# Variants of a minibinder against chorismate mutase

The target is chorismate mutase.

Target sequence: MRMPLFALLLAPTLLLQGCASTPAPPVALSRLLDSVNQRLDIADDVALNKWDSGQPVEAPEREQQVIANARTQAVRFGVDEHRAGVFFADQIEANKLLQYRALSRWHAAGSAPQTPRVDLGSQLRPQLDRLQRTLLSQLAEFDRNRPAQCQATLAQAIAQQDKDPQQSLALIRATTHLCSPQ

Starting binder sequence: MDVDLIDEVHIWLEKTDEPGRYLVFILVIMKDGSKAPGIGEVLAEKLPDGTFRVRNVSDPEKEFIAEPYGSTDDGSLAVFKIPPEYIDVLLD

Computed backbone of the complex, before any changes:
Amino acid sequence: MRMPLFALLLAPTLLLQGCASTPAPPVALSRLLDSVNQRLDIADDVALNKWDSGQPVEAPEREQQVIANARTQAVRFGVDEHRAGVFFADQIEANKLLQYRALSRWHAAGSAPQTPRVDLGSQLRPQLDRLQRTLLSQLAEFDRNRPAQCQATLAQAIAQQDKDPQQSLALIRATTHLCSPQ
Amino acid sequence: MDVDLIDEVHIWLEKTDEPGRYLVFILVIMKDGSKAPGIGEVLAEKLPDGTFRVRNVSDPEKEFIAEPYGSTDDGSLAVFKIPPEYIDVLLD
Repeated sequence: MRMPLFALLLAPTLLLQGCASTPAPPVALSRLLDSVNQRLDIADDVALNKWDSGQPVEAPEREQQVIANARTQAVRFGVDEHRAGVFFADQIEANKLLQYRALSRWHAAGSAPQTPRVDLGSQLRPQLDRLQRTLLSQLAEFDRNRPAQCQATLAQAIAQQDKDPQQSLALIRATTHLCSPQ
Repeated sequence: MDVDLIDEVHIWLEKTDEPGRYLVFILVIMKDGSKAPGIGEVLAEKLPDGTFRVRNVSDPEKEFIAEPYGSTDDGSLAVFKIPPEYIDVLLD
């Protein structure tokens, strides 16, 4: 049985009244969100590889490997194994959202960009491995400096991003369980 | 919520293991440029014409039909820009 997710939409998580100036997010949160966004920025290059190969966006074996690696590394960074697994499952799902966006746009256009491809094995995977370590370190730092009003602080930080709406939706997906109790 | 202050509503639907029940990820963009993120649940189904019927989980008579600008063939994921007046379907 799932917890009711709509409780996360109550007044503290919605900033419906615009303010001219809002406080900057806590530094630990800003660093974490920047690295989450860097991982999301890789989605178009992953989608280009899948456009070329015809492979599906869903890659359950690779996804399980990424989560298992994150769980194995978690203790080294002072992060609970289960928390790391949930966090990286959220990263994977958010990345797939942006891959589907890219592929849908290219199918509608009849072509993908004719740009140089970033190699999956020699370039994308090493980038993802470095980001995994950075994200685990920054998740640990965030947990040590967790805001008292975590959900509201996160919502405000996301709202302050200068991203297109679909990037913002991916960031919301990537942080779905960030404020869950430990 | 004052619908007249809303500029755009963007949503992402993600199918759950429970038939007909979806997570909804919400971004509200206000006319002054401010943003309000949210997460919720809805009842939804992909119709034969590719549109989705989306209904409030507590009051299923509150509903809309919308065309996604991207979805998987099996309806497991879909993204929309919806009219602001439909925000009540998403909220409970």

All structures here are computed rather than measured, so every effect on binding is a prediction.

## 1. Ile26 to Tyr

Is binding to the target enhanced by mutating binder Ile26 to Tyr?

Result: No, predicted binding is diminished. Either side chain, on strand 2, only grazes target Leu169 and Ile172. With tyrosine the binder repositions: its Glu14 settles against target Arg173, while its Leu27 loses target Leu169. The larger ring may disturb the fit nearby. The starting design remains the template, the best design so far.

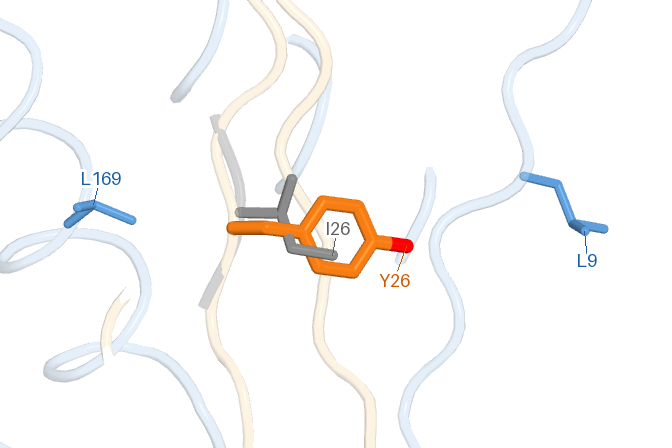
Ile26 to Tyr, with the old side chain in gray, the new one in orange, and target Leu9 and Leu169 in blue. These views use one predicted model apiece and draw its polar contacts as dashes; only those that persist from model to model count as bonds in the text.

## 2. Gly40 to Phe

In which direction, if any, does binding move with Gly40 to Phe?

Result: Downward, as predicted binding deteriorates. Glycine, on strand 3, brushes target Phe6, whereas phenylalanine finds no lasting partner on the target. It seems to add hydrophobic bulk with nothing in return, and the template keeps Gly40.

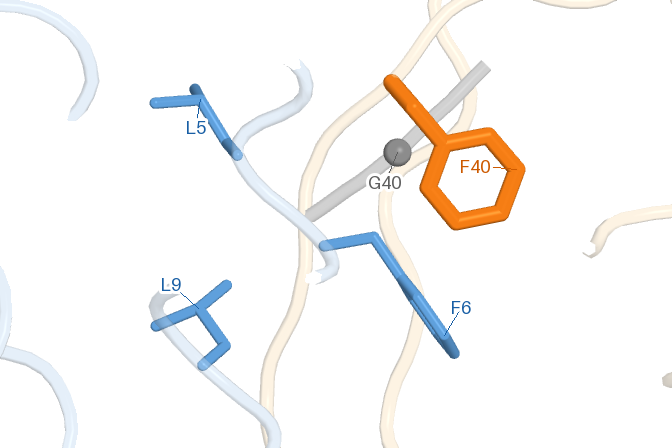
Gly40 to Phe, with target Leu5, Phe6 and Leu9.

## 3. Asp92 to Phe

How does the Asp92 to Phe variant stack up against the template on binding?

Result: Roughly level in the prediction. Aspartate, at the end of the binder chain, has no consistent contact with the target. Phenylalanine reaches target Leu9, and binder Glu14 gains packing against target Arg173. A contact from a potentially mobile chain end may be worth little. The mutation is not kept.

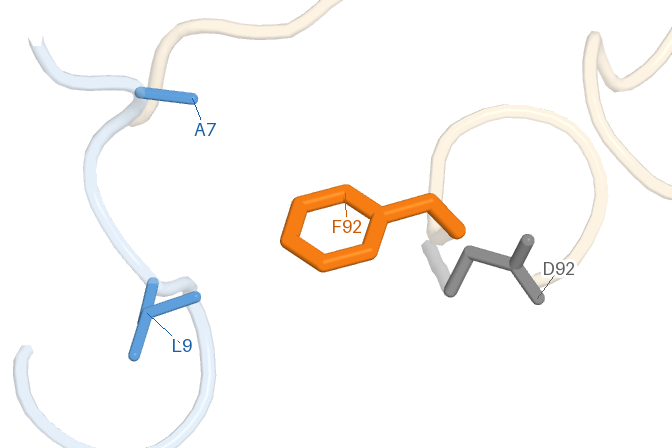
Asp92 to Phe, with target Ala7 and Leu9.

## 4. Ile39 to Leu

What does Ile39 to Leu do to the strength of the complex?

Result: It is predicted to weaken it. Isoleucine, on strand 3, rests against Ile172 and Thr176 of a target helix. Leucine only skims Thr176, and the binder moves. Both are hydrophobic and equal in size, so shape probably matters: isoleucine branches at the beta carbon, next to the backbone, which suits a strand. Ile39 stays.

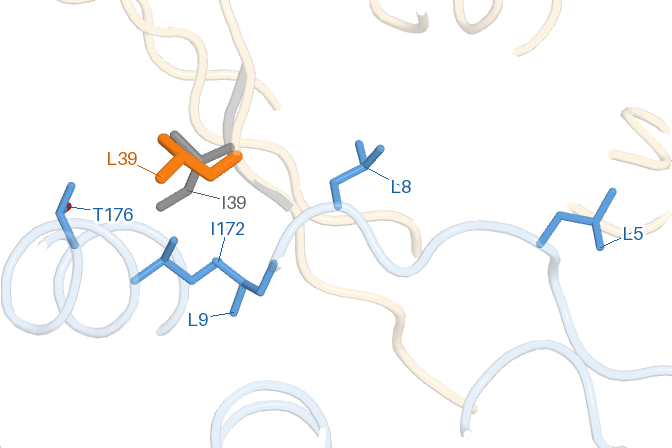
Ile39 to Leu, with target Leu5, Leu8, Leu9, Ile172 and Thr176.

## 5. Leu90 to Gly

Is complex formation favored or disfavored by Leu90 to Gly?

Result: Strongly disfavored, by prediction. Neither residue, in the binder's helix, holds a contact with the target, so direct contacts do not explain the loss. The binder does sit differently, and replacing a good helix former with flexible glycine may loosen its fold. The template keeps Leu90.

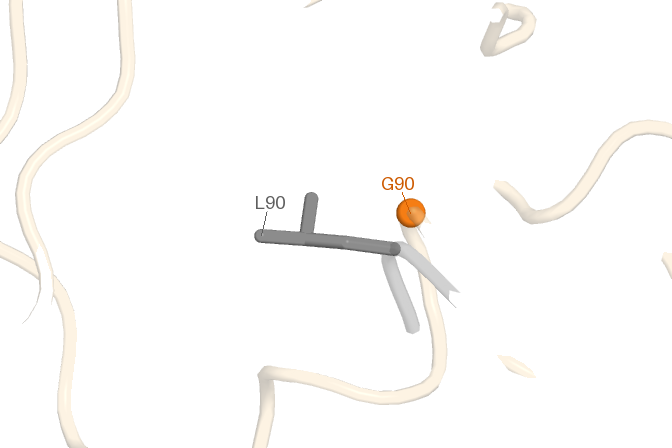
Leu90 to Gly, with no target residue near enough to be drawn.

## 6. Gly40 to Tyr

Does Gly40 to Tyr enhance binding to the target?

Result: No, modelled binding is diminished. Glycine's light contact with target Phe6 gives way to equally light ones with Leu9 and Leu10. Binder Trp12 and Glu14 gain packing against target Arg173, and binder Val28 against target Leu10, without rescuing the variant. Since phenylalanine also fares worse, this strand position appears ill suited to large rings. Gly40 stays.

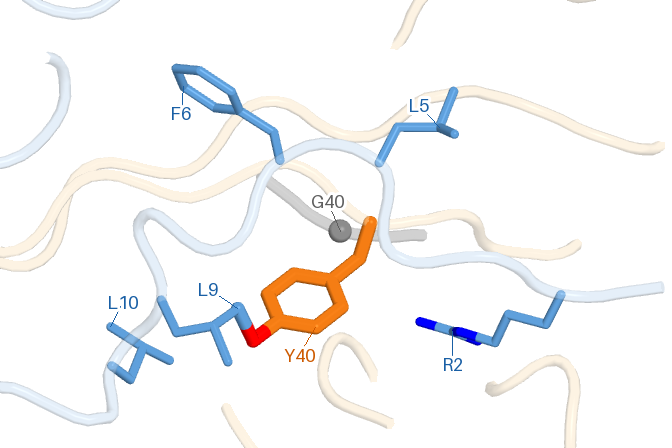
Gly40 to Tyr, with target Arg2, Leu5, Phe6, Leu9 and Leu10.

## 7. Trp12 to Ala

Which way, if any, does Trp12 to Ala move binding?

Result: Upward, as predicted binding improves. Tryptophan, on strand 1, lies against target Leu97. Alanine only just reaches target Leu97 and Leu169, and the binder settles into a new position. Direct contact becomes lighter, which suggests that the bulky ring hinders the seating of the surrounding sheet. Ala12 enters the template.

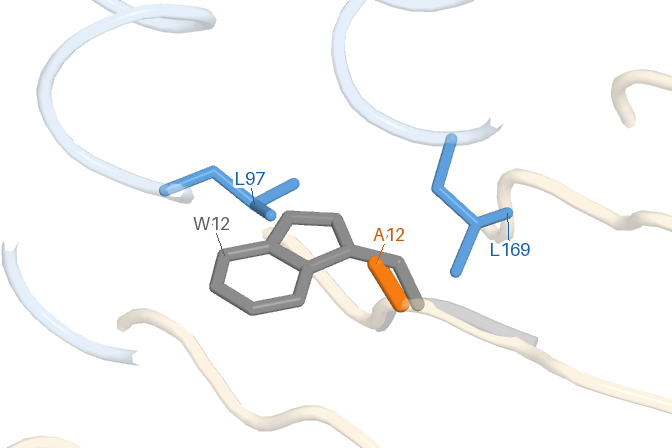
Trp12 to Ala, with target Leu97 and Leu169.

## 8. Pro37 to Val

How does Pro37 to Val compare with the template on binding?

Result: It is predicted to come out ahead. Both residues, on strand 3, nestle against the hydrophobic patch of target Ala155, Ile158 and Ile172, though the binder's placement changes. With the partners unchanged, the gain may come from the backbone: valine favors a regular strand, whereas proline tends to distort one. Val37 joins Ala12 in the template.

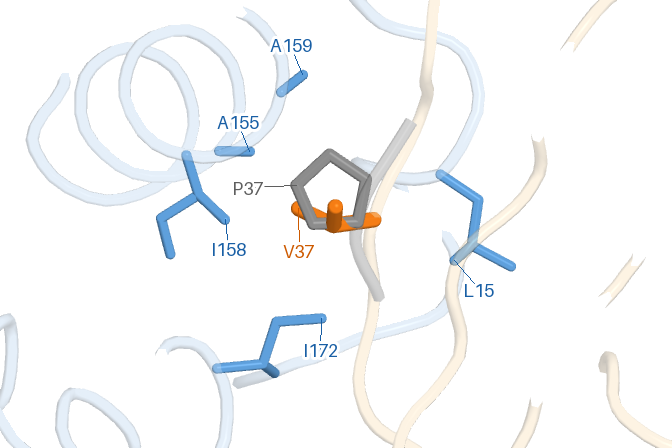
Pro37 to Val, with the old binder overlaid on the new pose and target Leu15, Ala155, Ile158, Ala159 and Ile172.

## 9. Lys35 to His

What happens to the strength of the complex with Lys35 to His?

Result: Its predicted strength falls sharply. Lysine, on strand 3, lies along target Ala159 and hydrogen bonds to the backbone of target Gln161. Histidine still meets Ala159 but bonds to that residue's backbone instead. The binder moves, its Phe25 and Ile29 meeting target Thr176 and Pro165, respectively, and its Tyr69 forming a backbone hydrogen bond to target Ser104. These gains apparently cannot replace lysine's long reach to the target loop. Lys35 stays.

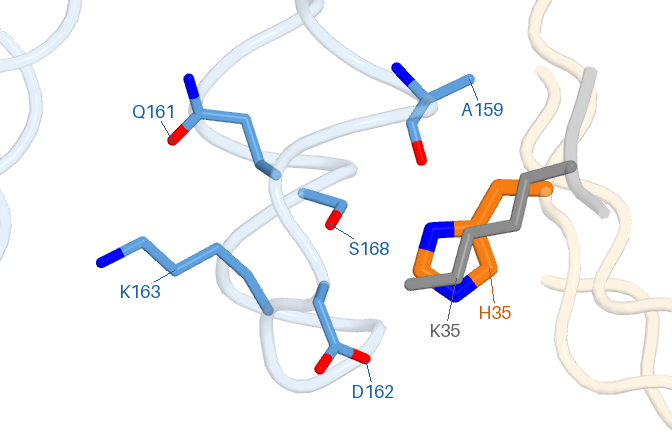
Lys35 to His, with target Ala159, Gln161, Asp162, Lys163 and Ser168.

## 10. Thr72 to Tyr

Does Thr72 to Tyr favor or disfavor complex formation?

Result: Neither; predicted formation is about the same. Both side chains lean on target Tyr100 from a binder loop. As the binder adjusts, its Phe25 gains target Thr176 and its Val79 gains target Gln166, but its Leu77 loses Tyr100. The changes may simply cancel, and the template keeps Thr72.

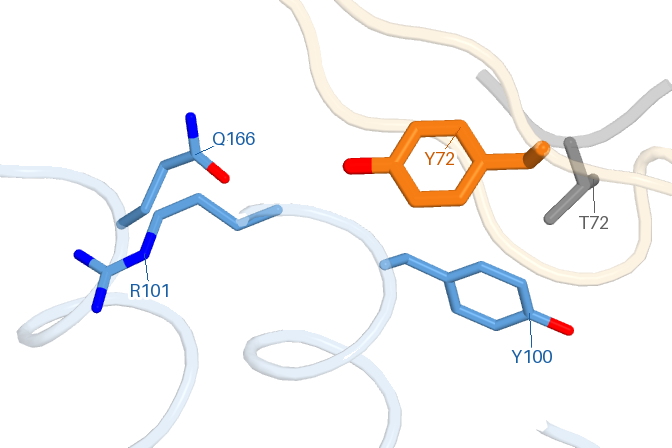
Thr72 to Tyr, with target Tyr100, Arg101 and Gln166.

## 11. His10 to Leu

Is binding enhanced in the His10 to Leu variant?

Result: No, predicted binding is greatly diminished. Either residue, on strand 1, sits against target Pro165. The binder reseats, bringing its Ala12, Phe25 and Ile29 against target Leu169, Thr176 and Pro165, respectively, while its Glu14 loses packing against target Arg173. These contacts hardly explain so large a drop, though histidine's flat, polar ring may help orient the binder. His10 stays.

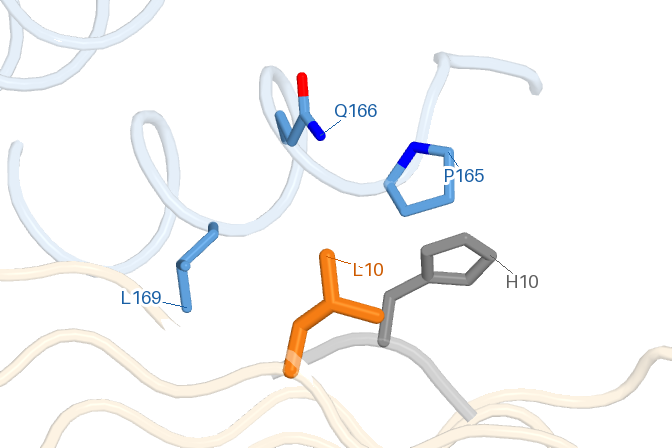
His10 to Leu, with target Pro165, Gln166 and Leu169.

## 12. Ile39 to Val

In which direction, if any, does Ile39 to Val change binding?

Result: No clear change is predicted. The shorter valine keeps only light contact with isoleucine's partners, target Ile172 and Thr176, and the binder repositions. Valine is tolerated where leucine is not, which suggests that beta branching counts for more here than close packing. The template retains Ile39.

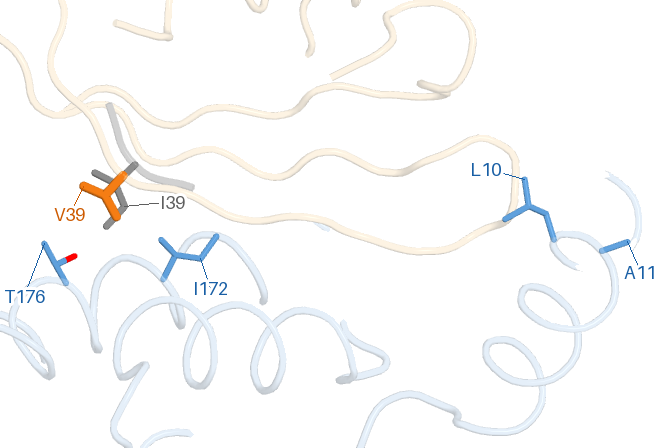
Ile39 to Val, with target Leu10, Ala11, Ile172 and Thr176.

## 13. Glu14 to Asn

Where does Glu14 to Asn stand against the template on binding?

Result: Behind it, by prediction. Glutamate, on strand 1, lies against target Arg173 and forms a salt bridge with it, despite the nearby negative charge of target Glu93. Neutral asparagine avoids that repulsion but offers Arg173 only a hydrogen bond. Binder Phe25 also gains target Thr176, yet the lost charge pairing seems to matter more. Glu14 stays.

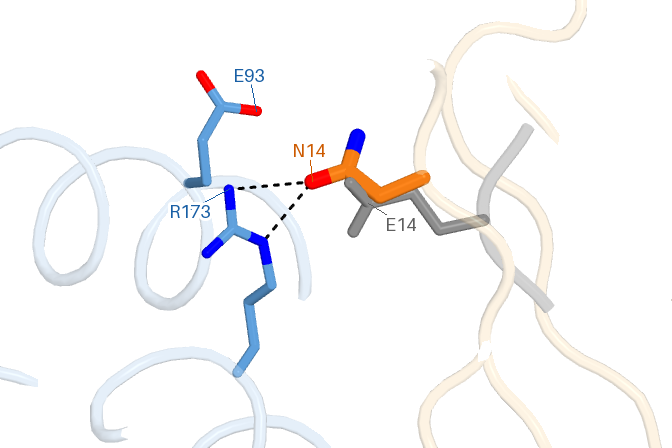
Glu14 to Asn, with target Glu93 and Arg173.

## 14. Gly70 to Phe

What does Gly70 to Phe do to the strength of the complex?

Result: It is predicted to strengthen it. Glycine, on strand 6, scarcely reaches target Ser104, while phenylalanine spreads across Tyr100, Arg101 and Ser104 on a target helix. Binder Val79 also takes over from binder Tyr69 against target Gln166. The ring probably fills vacant space, burying more surface without displacing the binder. Phe70 is carried into the template.

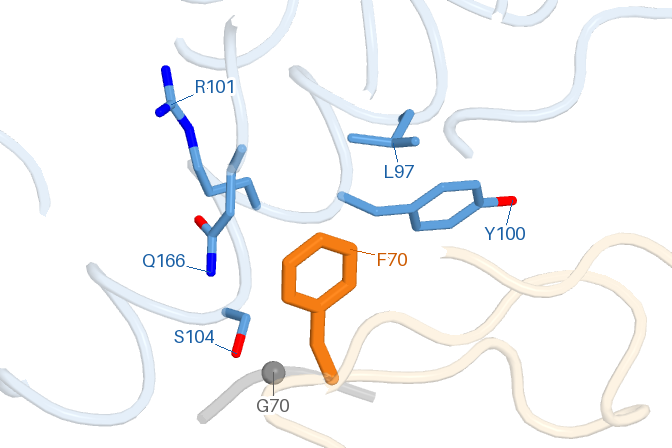
Gly70 to Phe, with target Leu97, Tyr100, Arg101, Ser104 and Gln166.

## 15. Phe70 to Tyr

Is complex formation favored or disfavored by Phe70 to Tyr?

Result: Neither; computed formation is essentially unaffected. Tyrosine preserves the ring's contacts with target Tyr100, Arg101 and Ser104, and adds hydrogen bonds to target Gln166 and the backbone of target Leu97. Those bonds may only repay the cost of taking the hydroxyl out of water. The template keeps Phe70.

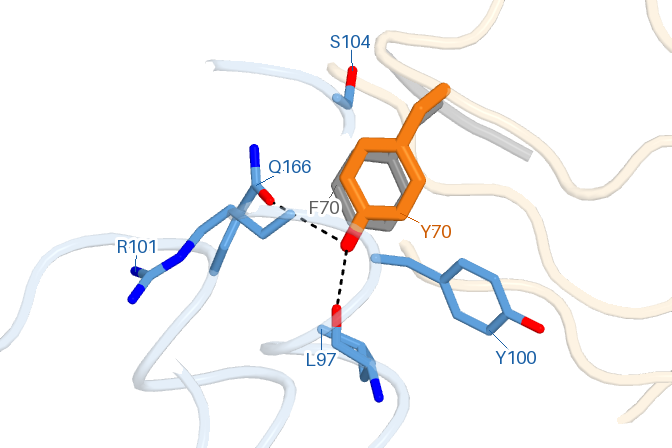
Phe70 to Tyr, with target Leu97, Tyr100, Arg101, Ser104 and Gln166.

## 16. Phe25 to Ile

Is binding to the target enhanced by Phe25 to Ile?

Result: No, predicted binding is essentially unaltered. On strand 2, isoleucine keeps phenylalanine's contacts with target Ile172 and Arg173 and trades Thr176 for Leu169. Binder Leu23 gains target Arg173, while binder Val37 loses target Ile158. Either hydrophobic side chain seems to cover this helix adequately, and Phe25 stays.

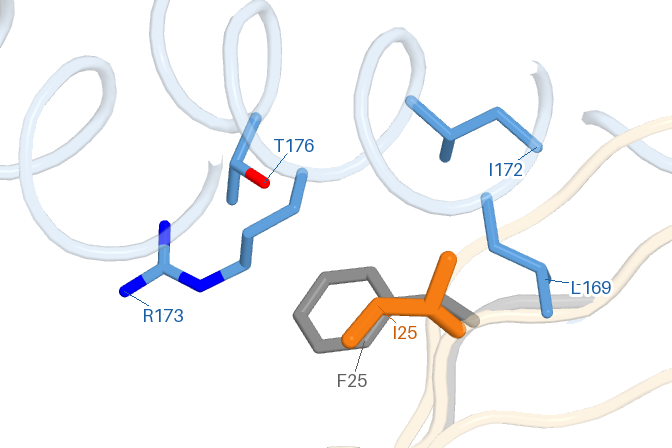
Phe25 to Ile, with target Leu169, Ile172, Arg173 and Thr176.

## Which design ranks highest?

The best design combines Trp12 to Ala, Pro37 to Val and Gly70 to Phe. Its predicted binding is far better than the starting design's, and its interface is modelled with confidence.

Final binder sequence: MDVDLIDEVHIALEKTDEPGRYLVFILVIMKDGSKAVGIGEVLAEKLPDGTFRVRNVSDPEKEFIAEPYFSTDDGSLAVFKIPPEYIDVLLD

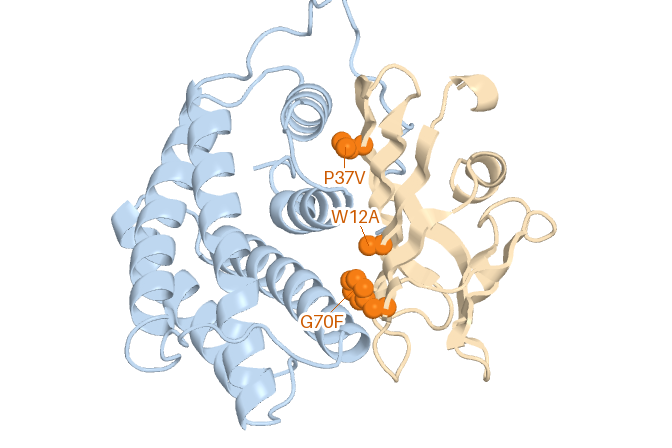
The whole final complex, with the target in pale blue, the binder in pale orange and the side chains that differ from the start as orange spheres.

## What does this target want from a binder?

The predictions favor a sheet that lays hydrophobic side chains against the target's helices. Around target Ile172, that means valine at binder position 37, beta-branched isoleucine or valine at 39, and phenylalanine or isoleucine at 25. Against target Tyr100, Arg101 and Ser104, they favor an aromatic ring at binder position 70, with or without a hydroxyl. Binder Leu27, Ala36, Leu77 and Val79 also line the interface, though no variant tests them.

The favored polar residues on the binder are His10 against target Pro165, Glu14 paired with target Arg173, and Lys35 reaching the backbone of target Gln161. At binder position 12, small alanine is preferred to tryptophan.

Within the binder, the predictions argue against large rings at 26 and 40, proline at 37, leucine at 39, and glycine in place of helical Leu90. Extra contacts alone are a poor guide, since several variants gain them with no improvement in predicted binding.